Shaping a minibinder against a Pseudovibrio cupin domain

A loop phenylalanine, flanked by a glycine and a histidine, is the landmark of this site on the ChrR-like cupin domain-containing protein from Pseudovibrio. A 68-residue minibinder meets the site mainly through its first and third helices. Nothing here is measured in the laboratory: all structures and binding effects are computed predictions.

Target sequence: MFKSALKAISAATLIALSTAAFAGGDEDHMTQLKDIEWTQFGNTPLHLSVLWGDRETGPYGMYLKIPGGFHVGEHGHTNTYYAVTIQGQWEHTRAGKKEVLPVGSFVMQPGEEYHDDACVGPKDCILLVVQNGKGDVLLPQ

Starting binder sequence: MSEKEKEFKSPLEAMLLLEKYPDDPEARKLFEERLKEAEELAKTDPEYAERYKRTAEFMKKAKEELEQ

This is the structural model for those sequences.
């Protein structure tokens, strides 16, 4: 009539740790393009996925998606960006020169210089974008 | 010299300002002006009409989502 085992230590803690260990996310070091988690950039059709760093505060890298046929319009950034076309036909215009930039193309876009972008389509454009500082948008006055 | 006079100038600007200031008459006016410009160019531009049509469609969708 007595007693009872003290061996009923909960396994729930171990299960919780195991579940947390299987959770993937933004800190994965290897991610296939099809598995990228896209976030809408504000009230725009642009989407992005930060691959490393923190776009709001400092150096970062991201994928940027421009839907096929979308014309972004003139804008700039505080910091220089470096970009490579990963998918689609990226049209980039700076300093009066328009270029269509297929997969593998590279651009260094100086900070504080207004430029324009479009995706030719019909396929969406995906760019790898890297900045050595925070991301932002400067608008023409 | 720019060849963009009368062309669609900055859908990005119009959309970002409308999000930031959704009740501001100036932000709404700018958005409607950029949308109208895209719609006009979709009818008249001999080279990029489809681009401007698609751009107007994207702007309308983004505005609808903002107003949800």
């Amino acid at each position: 009539m007595f007693k009872s085992a003290l061996k009923a230590i909960s396994a729930a803690t171990l299960i919780a740790l195991s579940t947390a260990a299987f959770a993937g996310g933004d800190e994965d070091h290897m991610t296939q393009l099809k598995d990228i988690e896209w976030t809408q950039f504000g009230n725009t059709p642009l989407h992005l996925s930060v691959l490393w760093g923190d776009r709001e505060t400092g150096p970062y890298g991201m994928y940027l998606k421009i839907p096929g046929g979308f014309h972004v319009g003139e804008h700039g950034h505080t910091n220089t960006y470096y970009a490579v076309t990963i998918q689609g036909q990226w049209e980039h215009t700076r300093a009066g020169k328009k270029e269509v930039l297929p997969v593998g193309s590279f651009v260094m876009q100086p900070g504080e210089e207004y430029h324009d972008d479009a995706c030719v389509g019909p396929k969406d454009c995906i760019l790898l974008v890297v900045q050595n500082g925070k991301g932002d948008v400067l608008l023409p006055q | 010299m720019s060849e963009k006079e009368k062309e669609f100038k900055s859908p990005l600007e119009a959309m970002l300002l409308l999000e930031k200031y959704p009740d501001d008459p100036e932000a709404r006016k700018l958005f409607e002006e950029r949308l109208k410009e895209a719609e006009e160019l979709a009818k008249t531009d001999p080279e990029y009409a489809e681009r401007y049509k698609r751009t107007a469609e994207f702007m309308k969708k983004a505005k609808e989502e903002l107003e949800q």

Every mutation is in the binder, and each trial is built on and compared with the best design so far.

What happens when Leu12 to Phe is combined with Arg54 to Leu? Predicted affinity falls sharply, and the binder has no reliable placement. Leu12, in the first helix, originally rests against the target's Val72 and His75, while Arg54, in the third, touches the target's Gly69. A rigid ring may fit poorly in the leucine's space, but either mutation could be responsible.

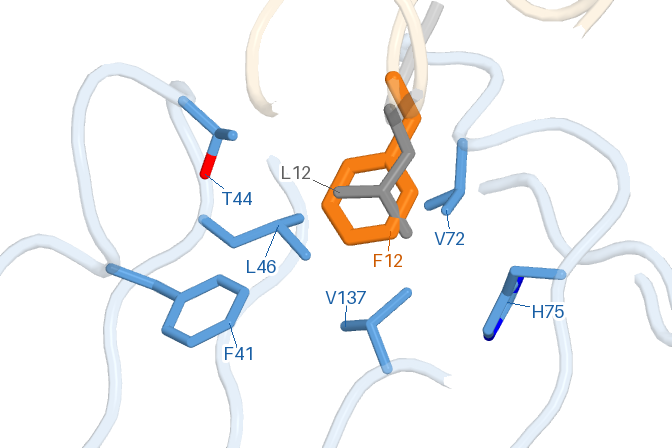
Leu12 to Phe near target Val72, His75 and Val137, with the old side chain gray, the new one orange and target residues blue. Each close-up shows one of several predicted models, with close polar atoms joined by dashes; a bond that most other predictions lack is treated as absent in the text.

How does the binder fare with Leu16 to Glu, Arg51 to Ala and Phe58 to Tyr? Predicted affinity is far lower, with no dependable bound structure. Leu16 normally lies against the target's Phe41, Thr44 and Val137, a largely nonpolar patch where a carboxylate is probably costly. Alanine also gives up Arg51's salt bridge to target Glu91, and tyrosine adds a hydroxyl where Phe58 meets target Pro45, Pro67 and Phe70. These effects cannot be separated.

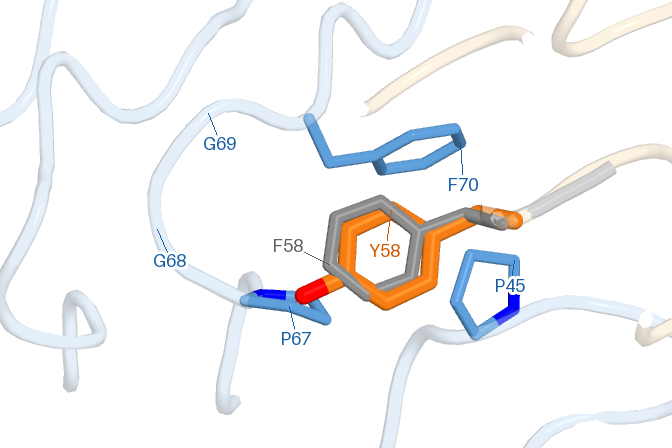
Phe58 to Tyr, laid onto the earlier pose, near target Pro45, Pro67 and Phe70.

What does Arg51 to Met do alone? It is predicted to strengthen binding. Arginine pairs with the target's Glu91 but also sits near the like charge of target Lys98. Methionine keeps contact with target His71 and adds Gly69, while the binder's Tyr48 gains a hydrogen bond to Glu91. Relief of repulsion plausibly outweighs the lost salt bridge. This becomes the best design so far.

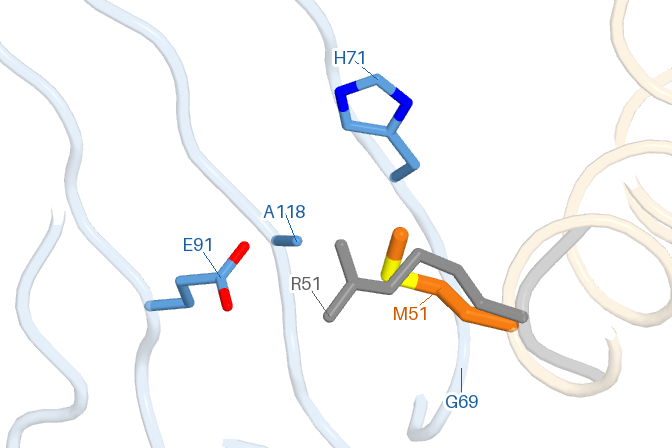
Arg51 to Met among target Gly69, His71, Glu91 and Ala118.

What follows from Leu12 to Ala? Predicted affinity drops steeply. Alanine keeps the backbone hydrogen bond to target Val72 and touches Phe70, but no longer reaches the target's His75 or Val137. The binder's Leu16 loses Val137 too. Backbone pairing seems insufficient without a side chain that fills this space, so leucine stays.

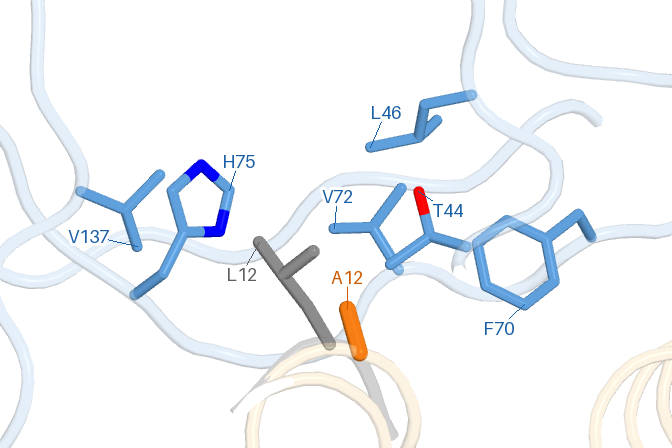
Leu12 to Ala beside target Phe70, Val72, His75 and Val137.

What is the effect of Lys20 to Val? It is expected to hurt greatly. Lysine only grazes the target's Leu139, and valine makes no lasting contact. Elsewhere, binder Leu12 loses target Val137 and binder Phe8 shifts from target Leu139 to Glu74. These small changes do not explain so large a loss, though valine's poor helix-forming tendency may contribute.

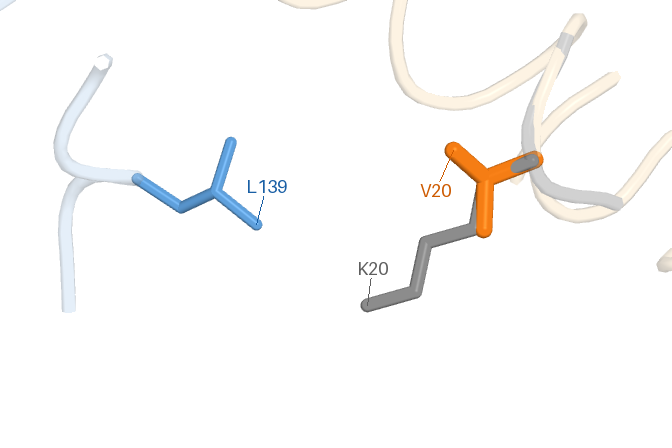
Lys20 to Val near target Leu139.

What if Leu12 to Ala comes with Glu19 to Tyr? Predicted affinity is much lower, and no trustworthy complex emerges. Glu19 ordinarily lies along the target's Gly42 and Asn43, hydrogen bonding to the Asn43 backbone. Since the alanine is very damaging alone, we learn only that tyrosine does not rescue it.

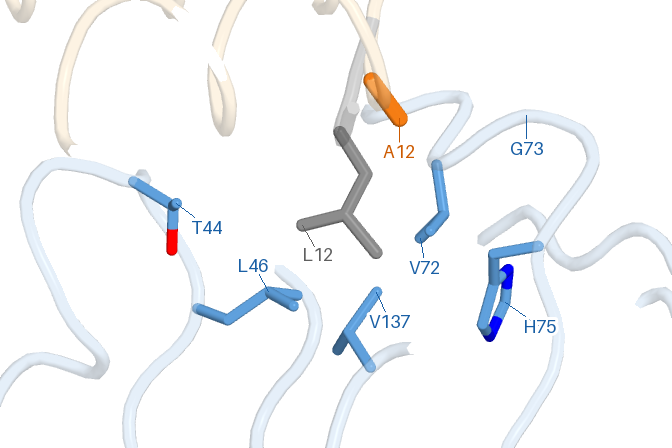
Leu12 to Ala, laid onto the earlier pose, near target Val72, His75 and Val137.

How does Leu16 to Ile compare? Predicted affinity falls. Leucine touches the target's Phe41, Thr44 and Val137, whereas isoleucine retains only Val137. The binder's Ala62 also loses its hold on target Asn43. The two side chains are equal in size, so shape is the likely cause: isoleucine branches nearer the backbone and covers this patch less well.

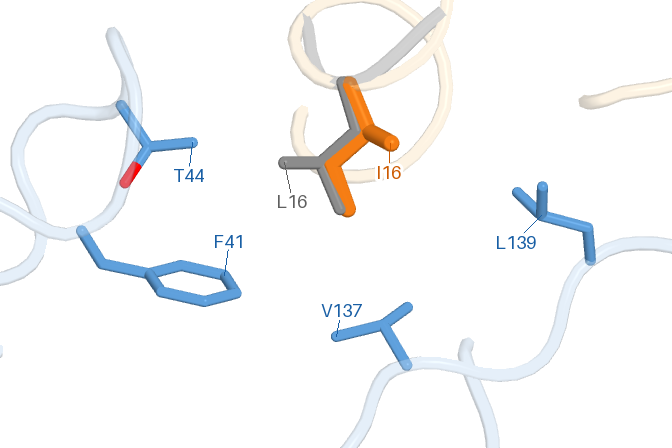
Leu16 to Ile facing target Phe41, Thr44, Val137 and Leu139.

What comes of Leu12 to Arg, Met15 to Arg and Phe58 to His together? The combination is predicted to weaken binding severely, leaving the binder's position uncertain. All three original side chains are hydrophobic, with Leu12 against target Val72, and Met15 and Phe58 sharing target Pro45 and Phe70. Charged or polar groups probably suit these surfaces badly, although no single mutation can be blamed.

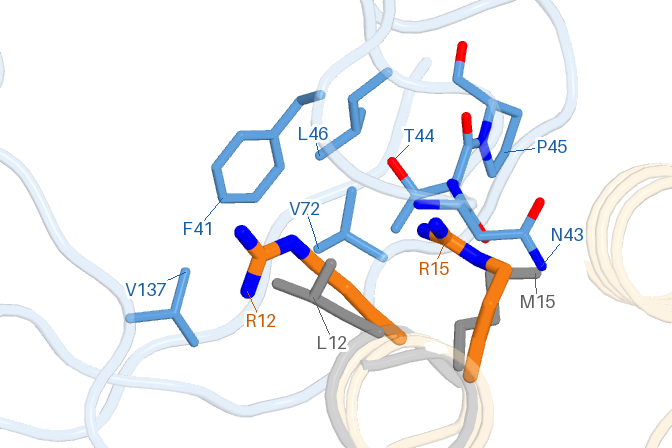
Leu12 to Arg and Met15 to Arg, laid onto the earlier pose, near target Thr44, Pro45, Val72 and Val137.

What about Glu7 to Asp? Predicted affinity is essentially unchanged. Neither residue at this loop position keeps contact with the target, and the charge is the same, so the interface has little to notice. Glu7 is retained.

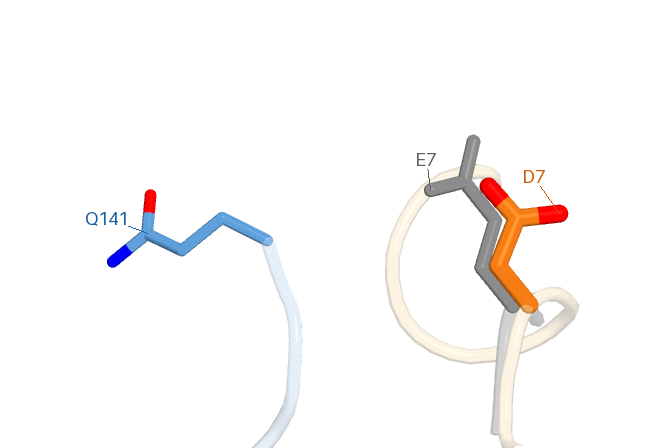
Glu7 to Asp near target Gln141.

Where do Ser10 to His and Leu12 to Ser lead? Predicted affinity falls a long way, with no credible docking. Ser10, just before the first helix, fits against the target's Gly73 and Glu74 and hydrogen bonds to the Glu74 backbone. Histidine may be too bulky there, but the small serine at position 12 could suffice to explain the loss, as alanine's result suggests.

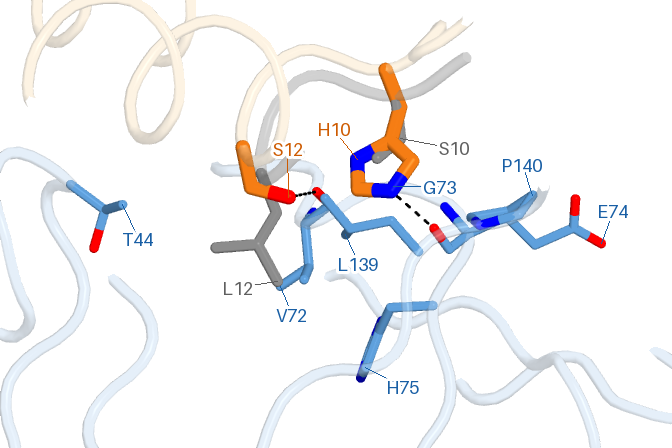
Ser10 to His and Leu12 to Ser along target Val72, Gly73, Glu74 and His75.

How does the third helix respond to Met51 to Val, Arg54 to Met and Ala62 to Gln? They are expected to hurt badly, and the bound arrangement becomes unreliable. Met51 and Arg54 both touch the target's Gly69, while Ala62 sits against target Asn43. Valine may be too short or glutamine too large, but the trial cannot distinguish among the three changes.

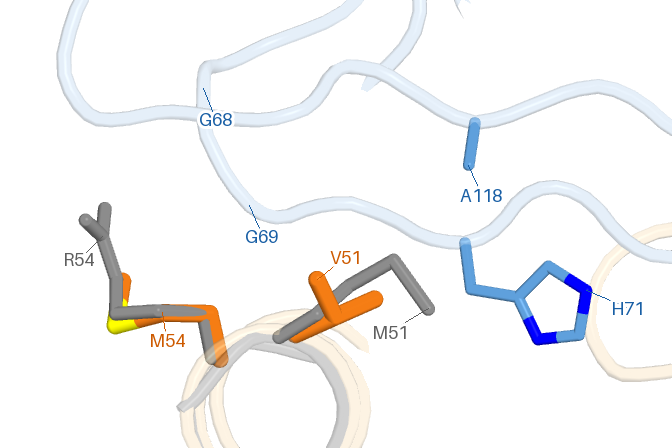
Met51 to Val and Arg54 to Met, laid onto the earlier pose, near target Gly69, His71 and Ala118.

What results from Leu12 to Glu with Glu13 to Asn? Predicted affinity is again far lower, without a convincing placement. Glu13's hydrogen bond to target Tyr114 is put at risk, and a negative charge replaces the leucine between target Val72, His75 and Val137. Burying that charge is a plausible cause, though it is not tested alone.

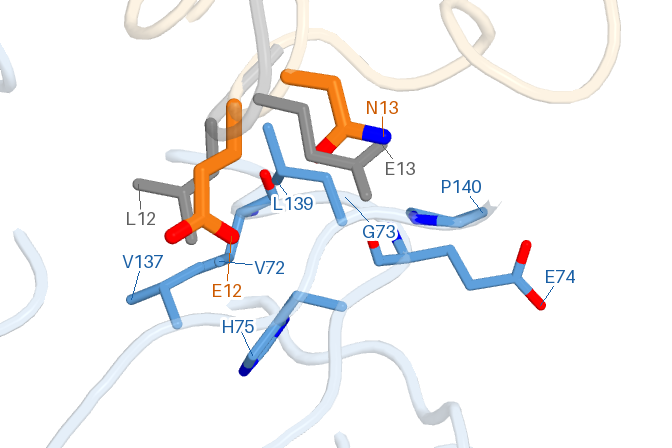
Leu12 to Glu and Glu13 to Asn near target Val72, His75, Val137 and Leu139.

What do Phe8 to Lys, Met15 to Tyr and Lys60 to Arg do together? Predicted affinity rises. Tyr15 keeps methionine's contacts with the target's Thr44, Pro45 and Phe70, and adds contact and a backbone hydrogen bond with Asn43. Lys8 gives up phenylalanine's hold on target Leu139 and Pro140 and merely brushes Glu74, while position 60 stays off the interface. The broader tyrosine is an attractive explanation, but credit belongs to the group. All three are carried forward.

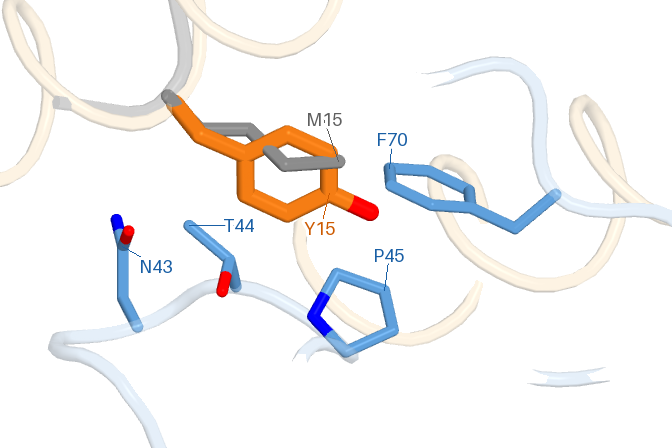
Met15 to Tyr against target Asn43, Thr44, Pro45 and Phe70.

What happens with Tyr15 to Met and Met51 to Ala? Predicted affinity falls heavily. Met15 retains the backbone hydrogen bond to target Asn43 but otherwise loses contact with it. Ala51 touches only target Gly69, where methionine also reaches Ala118 and Val120, and binder Thr55 loses its backbone pairing with Gly69. Earlier leading designs tolerate Met15, which casts suspicion on the alanine without proving the case.

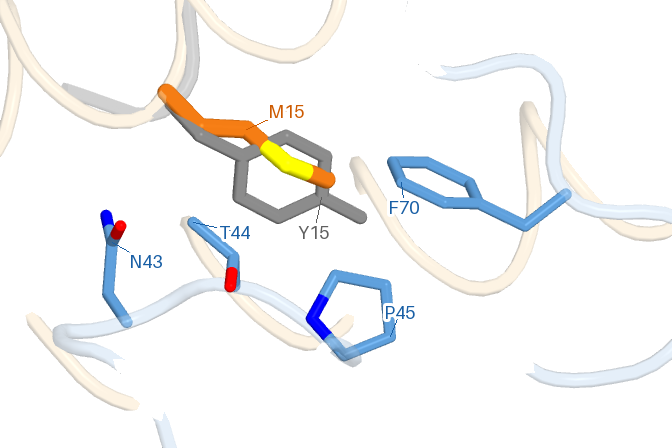
Tyr15 to Met against target Asn43, Thr44, Pro45 and Phe70.

What is the result of Glu5 to Tyr with Lys63 to Leu? Predicted affinity is higher. Neither position holds the target before or after, so direct contacts do not explain the gain. Elsewhere, the binder's Lys9, Ser10 and Leu12 pick up target Pro140, Glu74 and Val137 respectively, while binder Pro11 loses target His71 and Met51 loses target Ala118. The binder may simply settle differently. Both mutations join the best design so far.

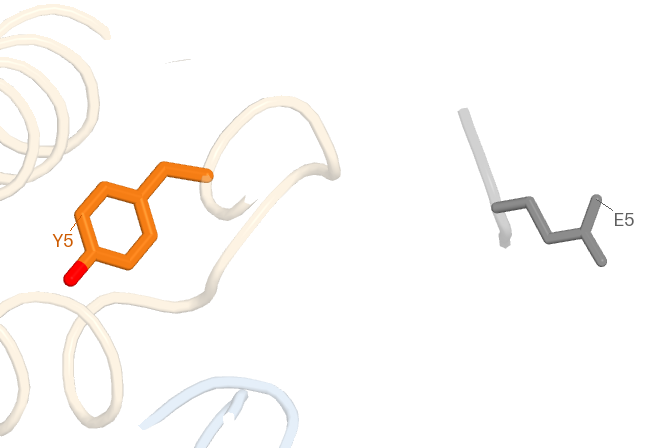
Glu5 to Tyr, with the old binder laid onto the new pose and no target residue close enough to draw.

How does Lys9 to Leu fare? Predicted affinity stays about level. Both side chains lean on the target's Pro140, suggesting that lysine's hydrocarbon stem serves as well as leucine. Lys9 is kept.

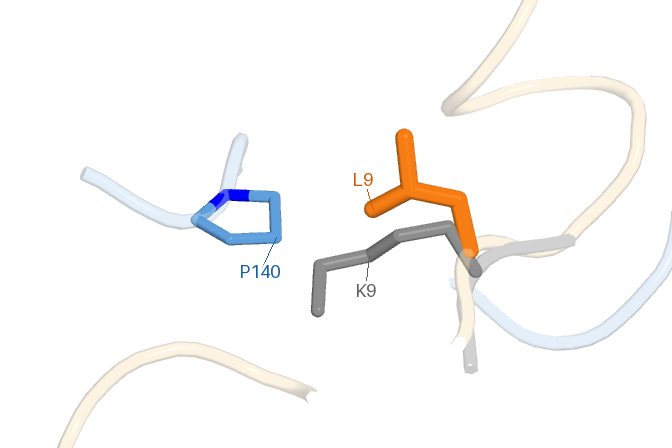
Lys9 to Leu beside target Pro140.

The overall best design carries Glu5 to Tyr, Phe8 to Lys, Met15 to Tyr, Arg51 to Met, Lys60 to Arg and Lys63 to Leu. Its predicted affinity is far higher than the starting binder's, and its interface is modelled with confidence.

Final binder sequence: MSEKYKEKKSPLEAYLLLEKYPDDPEARKLFEERLKEAEELAKTDPEYAEMYKRTAEFMRKALEELEQ

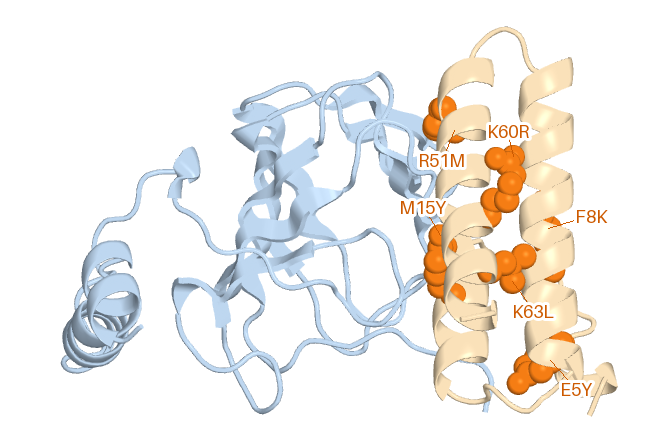
The final complex, with the target pale blue, the binder pale orange and side chains that differ from the start as orange spheres.

The predictions favor a binder with well-shaped hydrophobic side chains along its first helix. Position 12 does best as leucine, pairing its backbone with target Val72 and reaching His75 and Val137. Position 16 prefers leucine to isoleucine against target Phe41, Thr44 and Val137. Tyr15 and Phe58 share the target's Pro45 and Phe70, and a long, uncharged residue at position 51 suits the surface around target Gly69 and His71. The binder's Ser10, Glu19 and Thr55 supply hydrogen bonds to the target backbone, and Tyr48 bonds to target Glu91 and Lys98, although none of these is tested alone.

The predictions argue against shrinking Leu12, placing isoleucine at 16 or valine at 20, and keeping arginine at 51 near target Lys98. With less certainty, because those mutations come in groups, they also disfavor charges at positions 12, 15 and 16 and short side chains at 51.